Side-chain swaps in an antibody Fv against nitrate reductase

The target was nitrate reductase from Hyphomicrobiales, possibly a single domain of it: MALFGFGTRRPAADQGAREAIVAWVRHHGGLADPVVVKASEIVCADPVCPGTETVILILAPGRPTRAVKVARPMPEVTEADVIAALAGEGAPSEP

The starting Fv, with its heavy (H:) and light (L:) chains each numbered sequentially, was: VH: QVQLQESGPGLVKPSQTLSLTCSFSGFSLSDAGAEVGWIRQPSGKGLEWLAYISSRDRIVYNPSLKSRLTISKDTSKNQVSLKITSVTAADTAVYFCARIELNLFSYWGQGTLVTVSS VL: DIQMTQSTSSLSASVGDRVTITCRASQRIGDALAWYQQKPGKAVKLLIYYADILQSGVPSRFSGSGSGTDYTLTISSLQQEDFATYFCQQGMRLPFTFGQGTKLEIK

Predicted starting complex, target first:
């Protein structure tokens, strides 16, 4: 990661954070083409959690909607965050 | 197969405590991330969210009513209860319980009317 | 609190019509928006969640759209059983808040 001297923003911020997150979820989740992935940004509803979180919805045909959360606003979500979220709760269904 | 059903007293006198029970099936509050909440609707008026409780005992109240509300659960019976203290005529409403998923109300009961009257 | 406004309190339409119902949030809600159908004496039914995802078991004539603060529920060909009151709801911030409802009357 070369940040000094080039002034580069992270690709998620430059290319649409939603698209980057969806691509990471599909790749690291091993998701087949029919599976729909949607990323949404919401304020944490818990009164003790003042932050913004990213909710990732995974919609596999014939399966209940799966969801994972990253406790960051979408522009701040990293690939490592997605990997960790998929390993923890609401892991995507695999075909 | 998710179903929720409210039960309540029908009629409550002013200053008393209103007690409601939500019985549900098709999911359990032992399920990770499971949440159940309460919403009310006075006659001819809008919906007002009151509270929810999660599988991890996280409890959240609407701040406008927080001092009068108590929500609790009995996971083994698949029940969630709501108490509202010191009721007035303004508490007359249809009360709904609902499953909450990602801050939205995915499945609702039919509602139970509670009337506060002398 | 985030105020949800449905500018039309009642709407009349005929069977077969395309109907749109609008909902405006007082601030951005991150697509954390649901549409509900309420009929007297029945459980409220979730139609659309996260702005545009159709709930399982809901007829495909229902669809949702919008982003930011402006959201729309569309019924592409109105049926007799669609006579009901429709509410939007935001889940972005506490307290969760609802629109005041749009009553759809079939003429």
């Amino acid at each position: 990661m070369a940040l000094f001297g080039f002034g580069t923003r992270r690709p998620a911020a430059d290319q649409g954070a939603r698209e980057a997150i969806v691509a990471w979820v599909r790749h690291h989740g091993g998701l087949a083409d029919p599976v729909v992935v949607k990323a949404s940004e919401i304020v944490c509803a818990d009164p003790v959690c003042p932050g913004t979180e990213t909710v990732i919805l995974i919609l596999a045909p014939g399966r209940p909607t799966r969801a994972v959360k990253v406790a960051r606003p979408m522009p701040e979500v990293t690939e490592a965050d997605v990997i960790a979220a998929l390993a923890g709760e609401g892991a995507p269904s695999e075909p | 197969q998710v179903q929720l059903q409210e039960s309540g007293p029908g009629l409550v006198k002013p200053s008393q405590t209103l007690s409601l029970t939500c019985s549900f099936s098709g999911f359990s509050l032992s399920d990770a991330g499971a949440e159940v909440g309460w919403i009310r609707q006075p006659s001819g008026k809008g919906l007002e969210w009151l509270a929810y409780i999660s599988s991890r005992d996280r409890i959240v109240y609407n701040p406008s009513l927080k001092s009068r509300l108590t929500i609790s659960k009995d996971t083994s019976k698949n029940q969630v209860s709501l108490k509202i203290t010191s009721v007035t005529a303004a508490d007359t409403a249809v009360y709904f319980c609902a499953r909450i998923e990602l801050n939205l109300f995915s499945y609702w009961g039919q509602g139970t009317l509670v009337t506060v009257s002398s | 609190d985030i105020q949800m406004t449905q500018s039309t309190s009642s709407l009349s339409a005929s069977v077969g019509d395309r109907v749109t119902i609008t909902c405006r949030a007082s601030q951005r809600i991150g697509d954390a928006l649901a549409w509900y159908q309420q009929k007297p004496g029945k459980a409220v039914k979730l139609l659309i969640y996260y702005a545009d995802i159709l709930q399982s078991g809901v007829p495909s004539r229902f669809s949702g759209s919008g982003s930011g603060t402006d959201y729309t529920l569309t019924i592409s060909s109105l049926q007799q059983e669609d006579f009901a009151t429709y509410f939007c709801q935001q889940g972005m911030r506490l307290p969760f808040t609802f629109g005041q409802g749009t009553k759809l009357e079939i003429k």

All structures and binding outcomes described here are computational predictions, and none has been measured.

The first mutant swapped L to Y at position H:102, in CDR-H3, where the leucine rested against target V55 and A67. Computed binding went down sharply. The mutant could not be placed on the target with confidence, so its contacts were uncertain. A plausible reading is that this small nonpolar patch had too little room for a ring tipped with a hydroxyl.

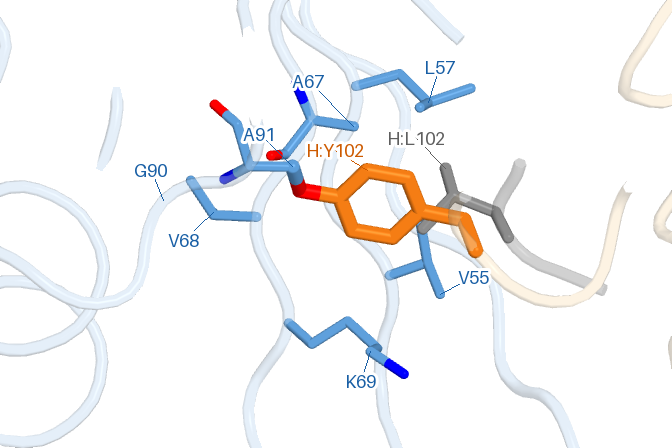
L to Y at H:102, with the old side chain in gray, the new one in orange, and target residues including V55, L57, A67 and K69 in blue. Only one of the repeated predictions is pictured each time, with dashes for its possible hydrogen bonds; the text follows the consensus of the predictions, so the two can differ.

In CDR-L3, F to Y at position L:96 altered a residue with no consistent target contact. The swap was predicted to be tolerated, with about the same binding, and the starting design remained the parent. The tyrosine grazed target A45, and H:R58 gained contact with target P47. The site apparently accepted a hydroxyl on the ring without profiting from it.

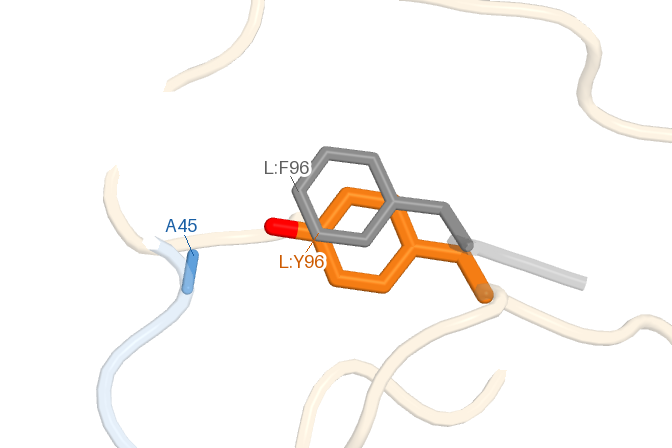
F to Y at L:96, shown with target A45.

Next came L to V at position H:102, shortening the side chain that lay on target V55 and A67. Computed binding was essentially unchanged, and the leucine was kept. Valine still reached V55, though not A67. Taken with the tyrosine result, this suggested that a modest aliphatic group was enough here and that the A67 contact was dispensable.

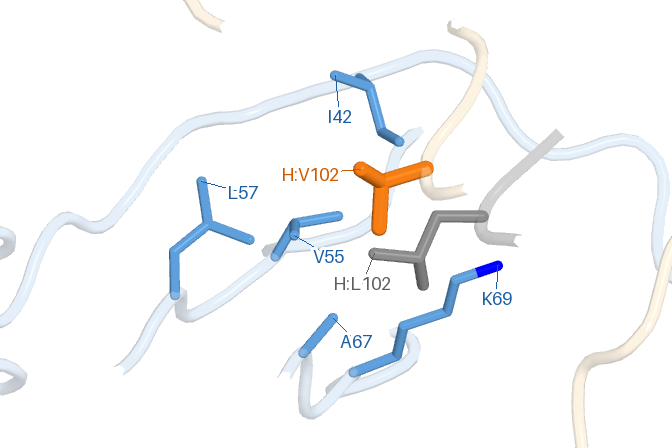
L to V at H:102, shown with target I42, V55, L57, A67 and K69.

A double mutant combined L to D at position H:102 with Y to W at position L:50. The leucine covered target V55 and A67, while the CDR-L2 tyrosine lay against target S40, I42 and L57 and made a backbone hydrogen bond to target K38. The pair was predicted to be very damaging, and no reliable complex emerged. Burying a carboxylate on a nonpolar patch could have been costly, as could fitting in the larger indole, but the two effects could not be separated.

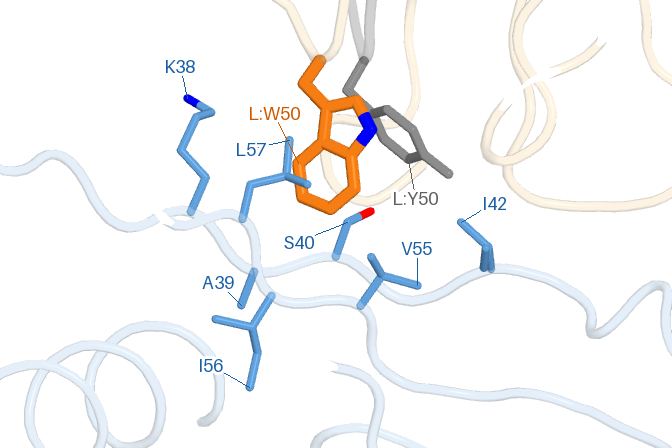
Y to W at L:50, shown with target residues including K38, S40, I42 and L57.

The swap of N to M at position H:103 replaced a CDR-H3 asparagine that lightly brushed target I42, V43 and A45. It was expected to reduce affinity. The binding geometry became uncertain, which left only the inference that a short polar amide suited this spot better than a longer nonpolar chain.

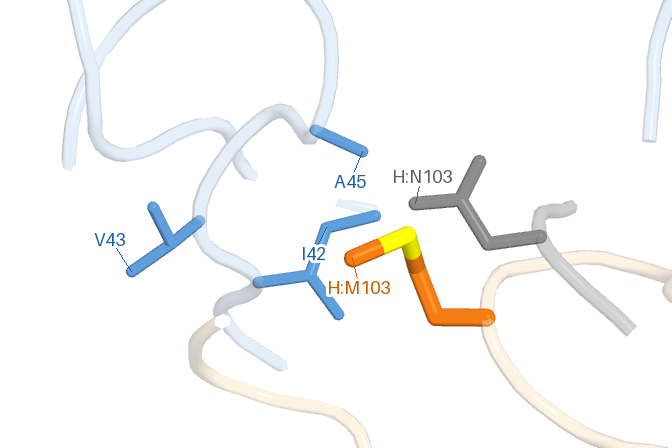
N to M at H:103, shown with target I42, V43 and A45.

Y to A at position L:50 removed the ring that lay on target S40, I42 and L57, at the residue whose backbone bonded to target K38. Computed binding went down, and the model settled on no dependable arrangement. Since alanine can still make a backbone hydrogen bond, the lost ring surface was the likelier cause.

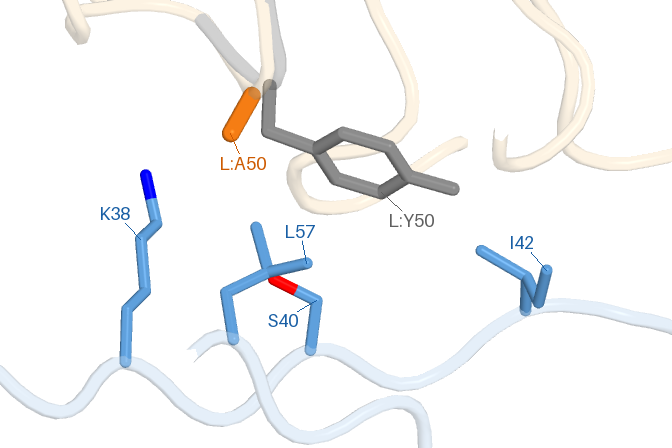
Y to A at L:50, with the mutant laid onto the parent's pose beside target K38, S40, I42 and L57.

In CDR-H1, E to I at position H:35 changed a glutamate that had no regular partner on the target. This swap was expected to enhance affinity greatly, and the mutant became the parent. The isoleucine only grazed target A45. Nearby, H:R56 came to rest on target D46, while H:R58 gained contact with target P47 and lost its salt bridge to D46. So light a touch hardly explained the size of the gain. The benefit may have come from removing a negative charge that would be partly buried near A45 and the acidic D46.

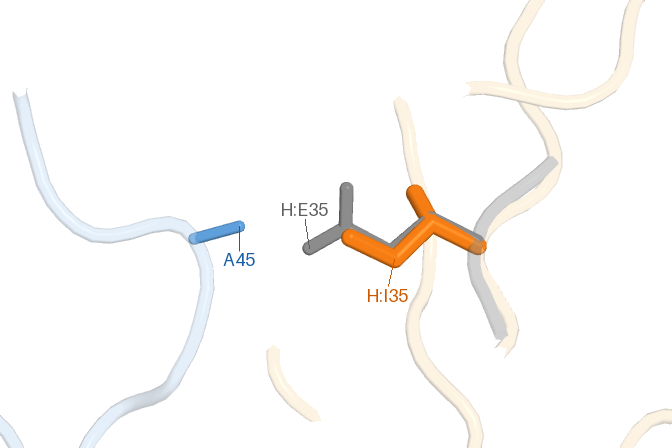
E to I at H:35, with the earlier binder laid onto the mutant's pose beside target A45.

On this parent, N to W at position H:103 replaced an asparagine that now lay against target I42 and hydrogen bonded to the backbone of target V43. Computed binding fell steeply, with no trustworthy placement of the antibody. Both methionine and tryptophan had thus scored below asparagine, the bulkier one by more, as would be expected of a tight site where a small amide meets the target backbone.

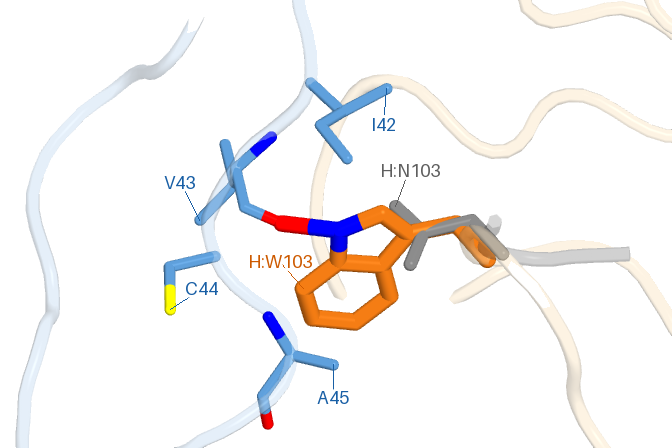
N to W at H:103, shown with target I42, V43, C44 and A45.

Another mutant carried F to I at position L:96, where the phenylalanine now just reached target V43. The change was predicted to be strongly damaging. No convincing complex was obtained, and the faint original contact did not account for the loss. Because tyrosine had been tolerated on the earlier parent, an aromatic ring may have been needed to support the loops where the two antibody chains meet.

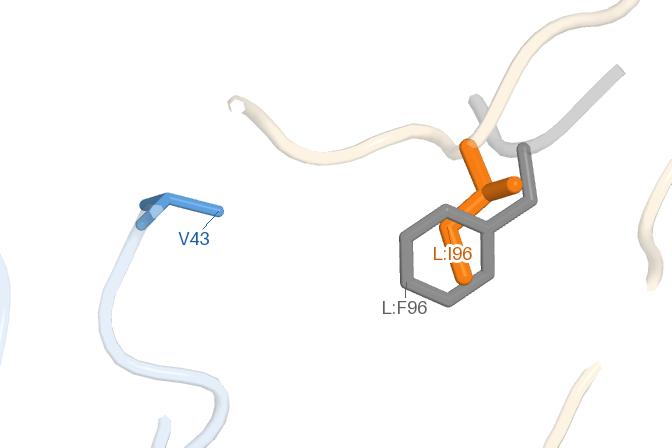
F to I at L:96, shown with target V43.

D to R at position L:31 reversed the charge of a CDR-L1 residue in glancing contact with target K38 and S40. A large reduction in affinity was expected. The new contacts could not be assigned, but a long, positive side chain would probably have been repelled by K38, whose charge the aspartate had complemented.

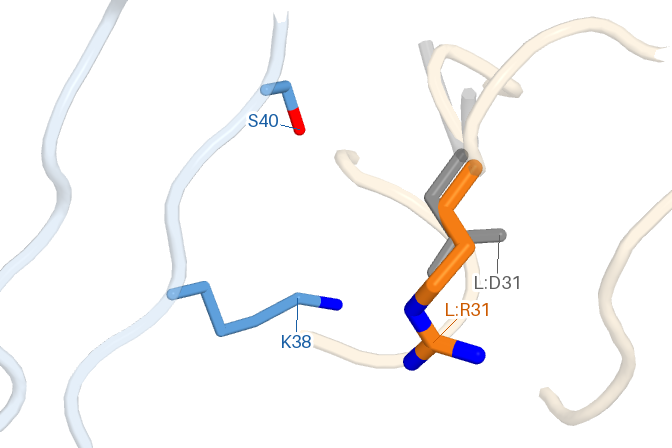
D to R at L:31, with the mutant laid onto the parent's pose beside target K38 and S40.

Two tyrosines were then changed together, Y to V at position H:52 and Y to V at position L:50. The first, in CDR-H2, sat against target A45. The second covered target S40, I42 and L57 and bonded through its backbone to target K38. Computed binding went far down, and the pose was unresolved. Valine probably could not span the surface that a ring covered, in keeping with the alanine result at L:50, although each swap's share was unknown.

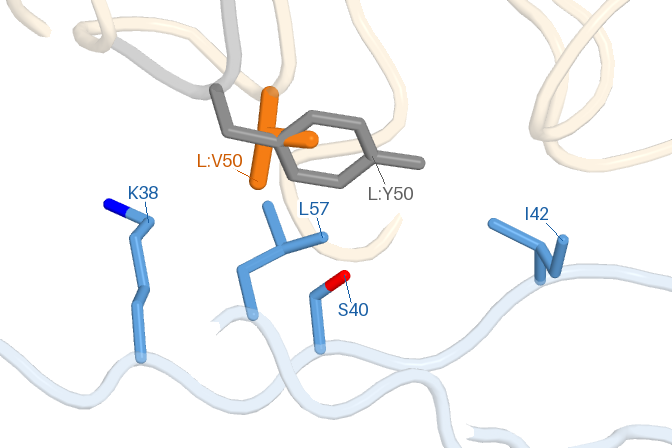
Y to V at L:50, shown with target K38, S40, I42 and L57.

The next mutant paired R to T at position H:58 with I to L at position H:100. The CDR-H2 arginine lay on target D46 and P47, and the CDR-H3 isoleucine had no persistent target contact. Together the swaps were predicted to be advantageous, and both passed into the parent. Threonine kept the contact with P47, and leucine lightly touched target A45. The heavy chain may have fitted this target loop more comfortably, but neither swap could be credited alone.

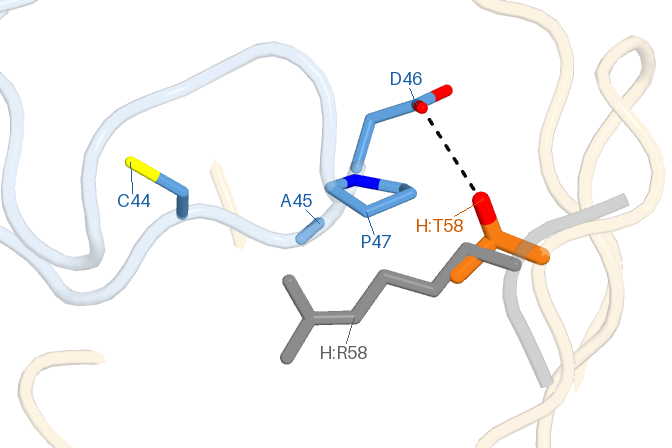
R to T at H:58, shown with target C44, A45, D46 and P47.

Y to V at position H:52 was then combined with M to L at position L:92. The tyrosine rested on target A45 and hydrogen bonded to its backbone, while the CDR-L3 methionine made a backbone-to-backbone hydrogen bond with target V43. This combination was expected to reduce affinity severely. Valine lost steady contact with the target, whereas leucine kept the backbone bond. Elsewhere, H:L102 left target A67 and L:G30 lost its bond to target S40, although L:D31 gained a salt bridge to target K38 and a hydrogen bond to S40. The lost hold on A45 was one possible cause, but either swap could have been responsible.

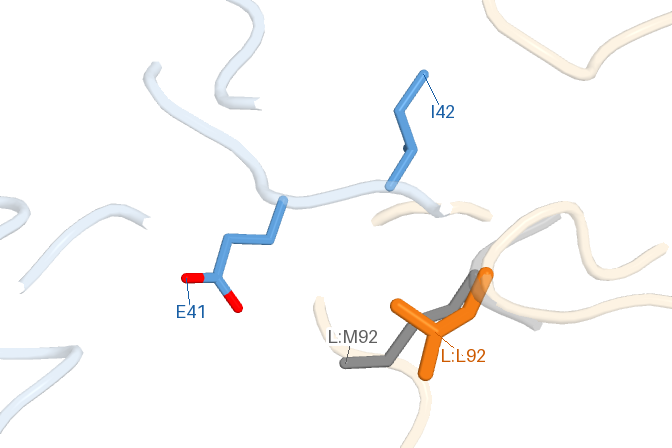
M to L at L:92 in the double mutant, shown with target E41 and I42.

In CDR-L1, G to D at position L:30 added a side chain to a residue that had offered only a backbone hydrogen bond to target S40. Computed binding went up, and this mutant became the parent. The aspartate retained that bond, settled against S40, formed a salt bridge with target R18 and hydrogen bonded to the backbone of target E41. Its neighbor L:D31 also gained a salt bridge with target K38. A short acidic group seemed well matched to this basic part of the surface.

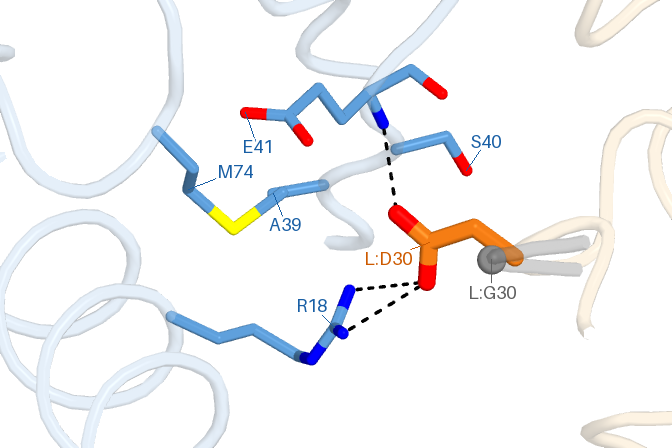
G to D at L:30, shown with target R18, A39, S40, E41 and M74.

M to L at position L:92 was also tested alone, at the residue whose backbone paired with that of target V43. It was predicted to be highly damaging. The backbone bond survived and L:Y50 gained contact with target I42, but L:D30 no longer pressed against target S40 and L:D31 lost its salt bridge to target K38. The branched leucine may have disturbed the adjacent CDR-L1 loop where the flexible methionine had not. This swap might therefore also have explained the loss when it was paired with valine at H:52.

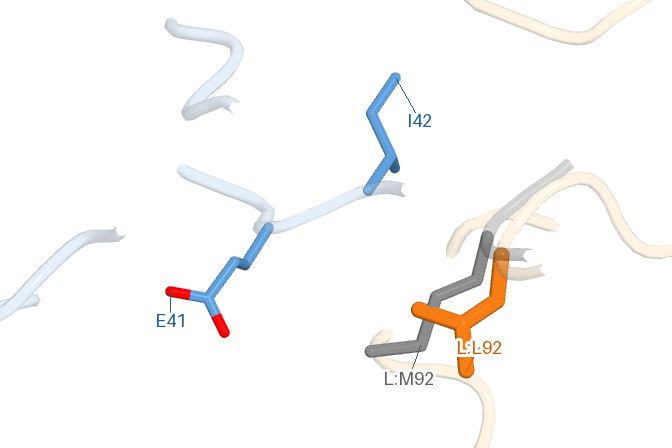
M to L at L:92 as a single swap, shown with target E41 and I42.

A further mutant joined A to M at position L:32, in CDR-L1, with I to F at position L:53, in CDR-L2. The alanine had skimmed target I42, and the isoleucine had leaned on target L59. Computed binding dropped a long way. Yet methionine now sat against I42, phenylalanine reached target V36, K38, L57, L59 and T65, and L:Y50 gained target V55. These added contacts did not explain the outcome, though crowding by either larger residue was possible.

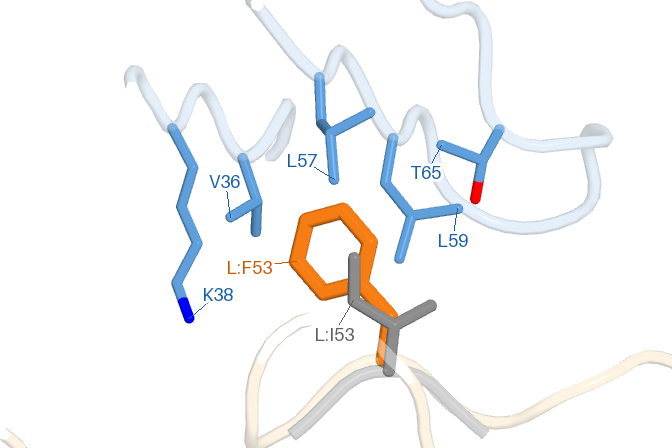
I to F at L:53, shown with target V36, K38, L57, L59 and T65.

The best design overall carried E to I at H:35, R to T at H:58, I to L at H:100 and G to D at L:30. Its interface was modelled with confidence, and its computed binding was far above that of the start.

Its sequence was: VH: QVQLQESGPGLVKPSQTLSLTCSFSGFSLSDAGAIVGWIRQPSGKGLEWLAYISSRDTIVYNPSLKSRLTISKDTSKNQVSLKITSVTAADTAVYFCARLELNLFSYWGQGTLVTVSS VL: DIQMTQSTSSLSASVGDRVTITCRASQRIDDALAWYQQKPGKAVKLLIYYADILQSGVPSRFSGSGSGTDYTLTISSLQQEDFATYFCQQGMRLPFTFGQGTKLEIK

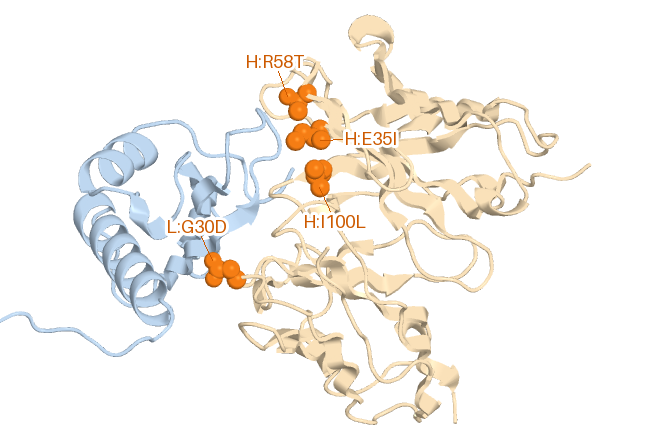
The whole final complex, with the target in pale blue, the binder in pale orange and the side chains that differ from the start as orange spheres.

Against this target, the predictions favored acidic light-chain residues facing the basic ones, with L:D30 at target R18, and L:D31 and L:D52 at target K38. On the target's strands they favored tyrosine at L:50, leucine or valine at H:102 over V55, and asparagine at H:103 bonded to the backbone of V43. Methionine was preferred to leucine at L:92, and an aromatic ring to isoleucine at L:96, perhaps for support within the antibody. Around the target loop from A45 to P47, they favored nonpolar isoleucine over glutamate at H:35, along with the pairing of H:T58 and H:L100. In the final model H:Y52 held target A45, while H:S54, H:R56 and H:T58 surrounded target D46, though their individual contributions were not isolated.

The predictions disfavored a positive charge at L:31, larger side chains at H:103, tyrosine at H:102, loss of the ring at L:50 or L:96, and enlarging L:32 and L:53 together. Matching charge and side-chain size counted for more in computed binding than adding contacts did.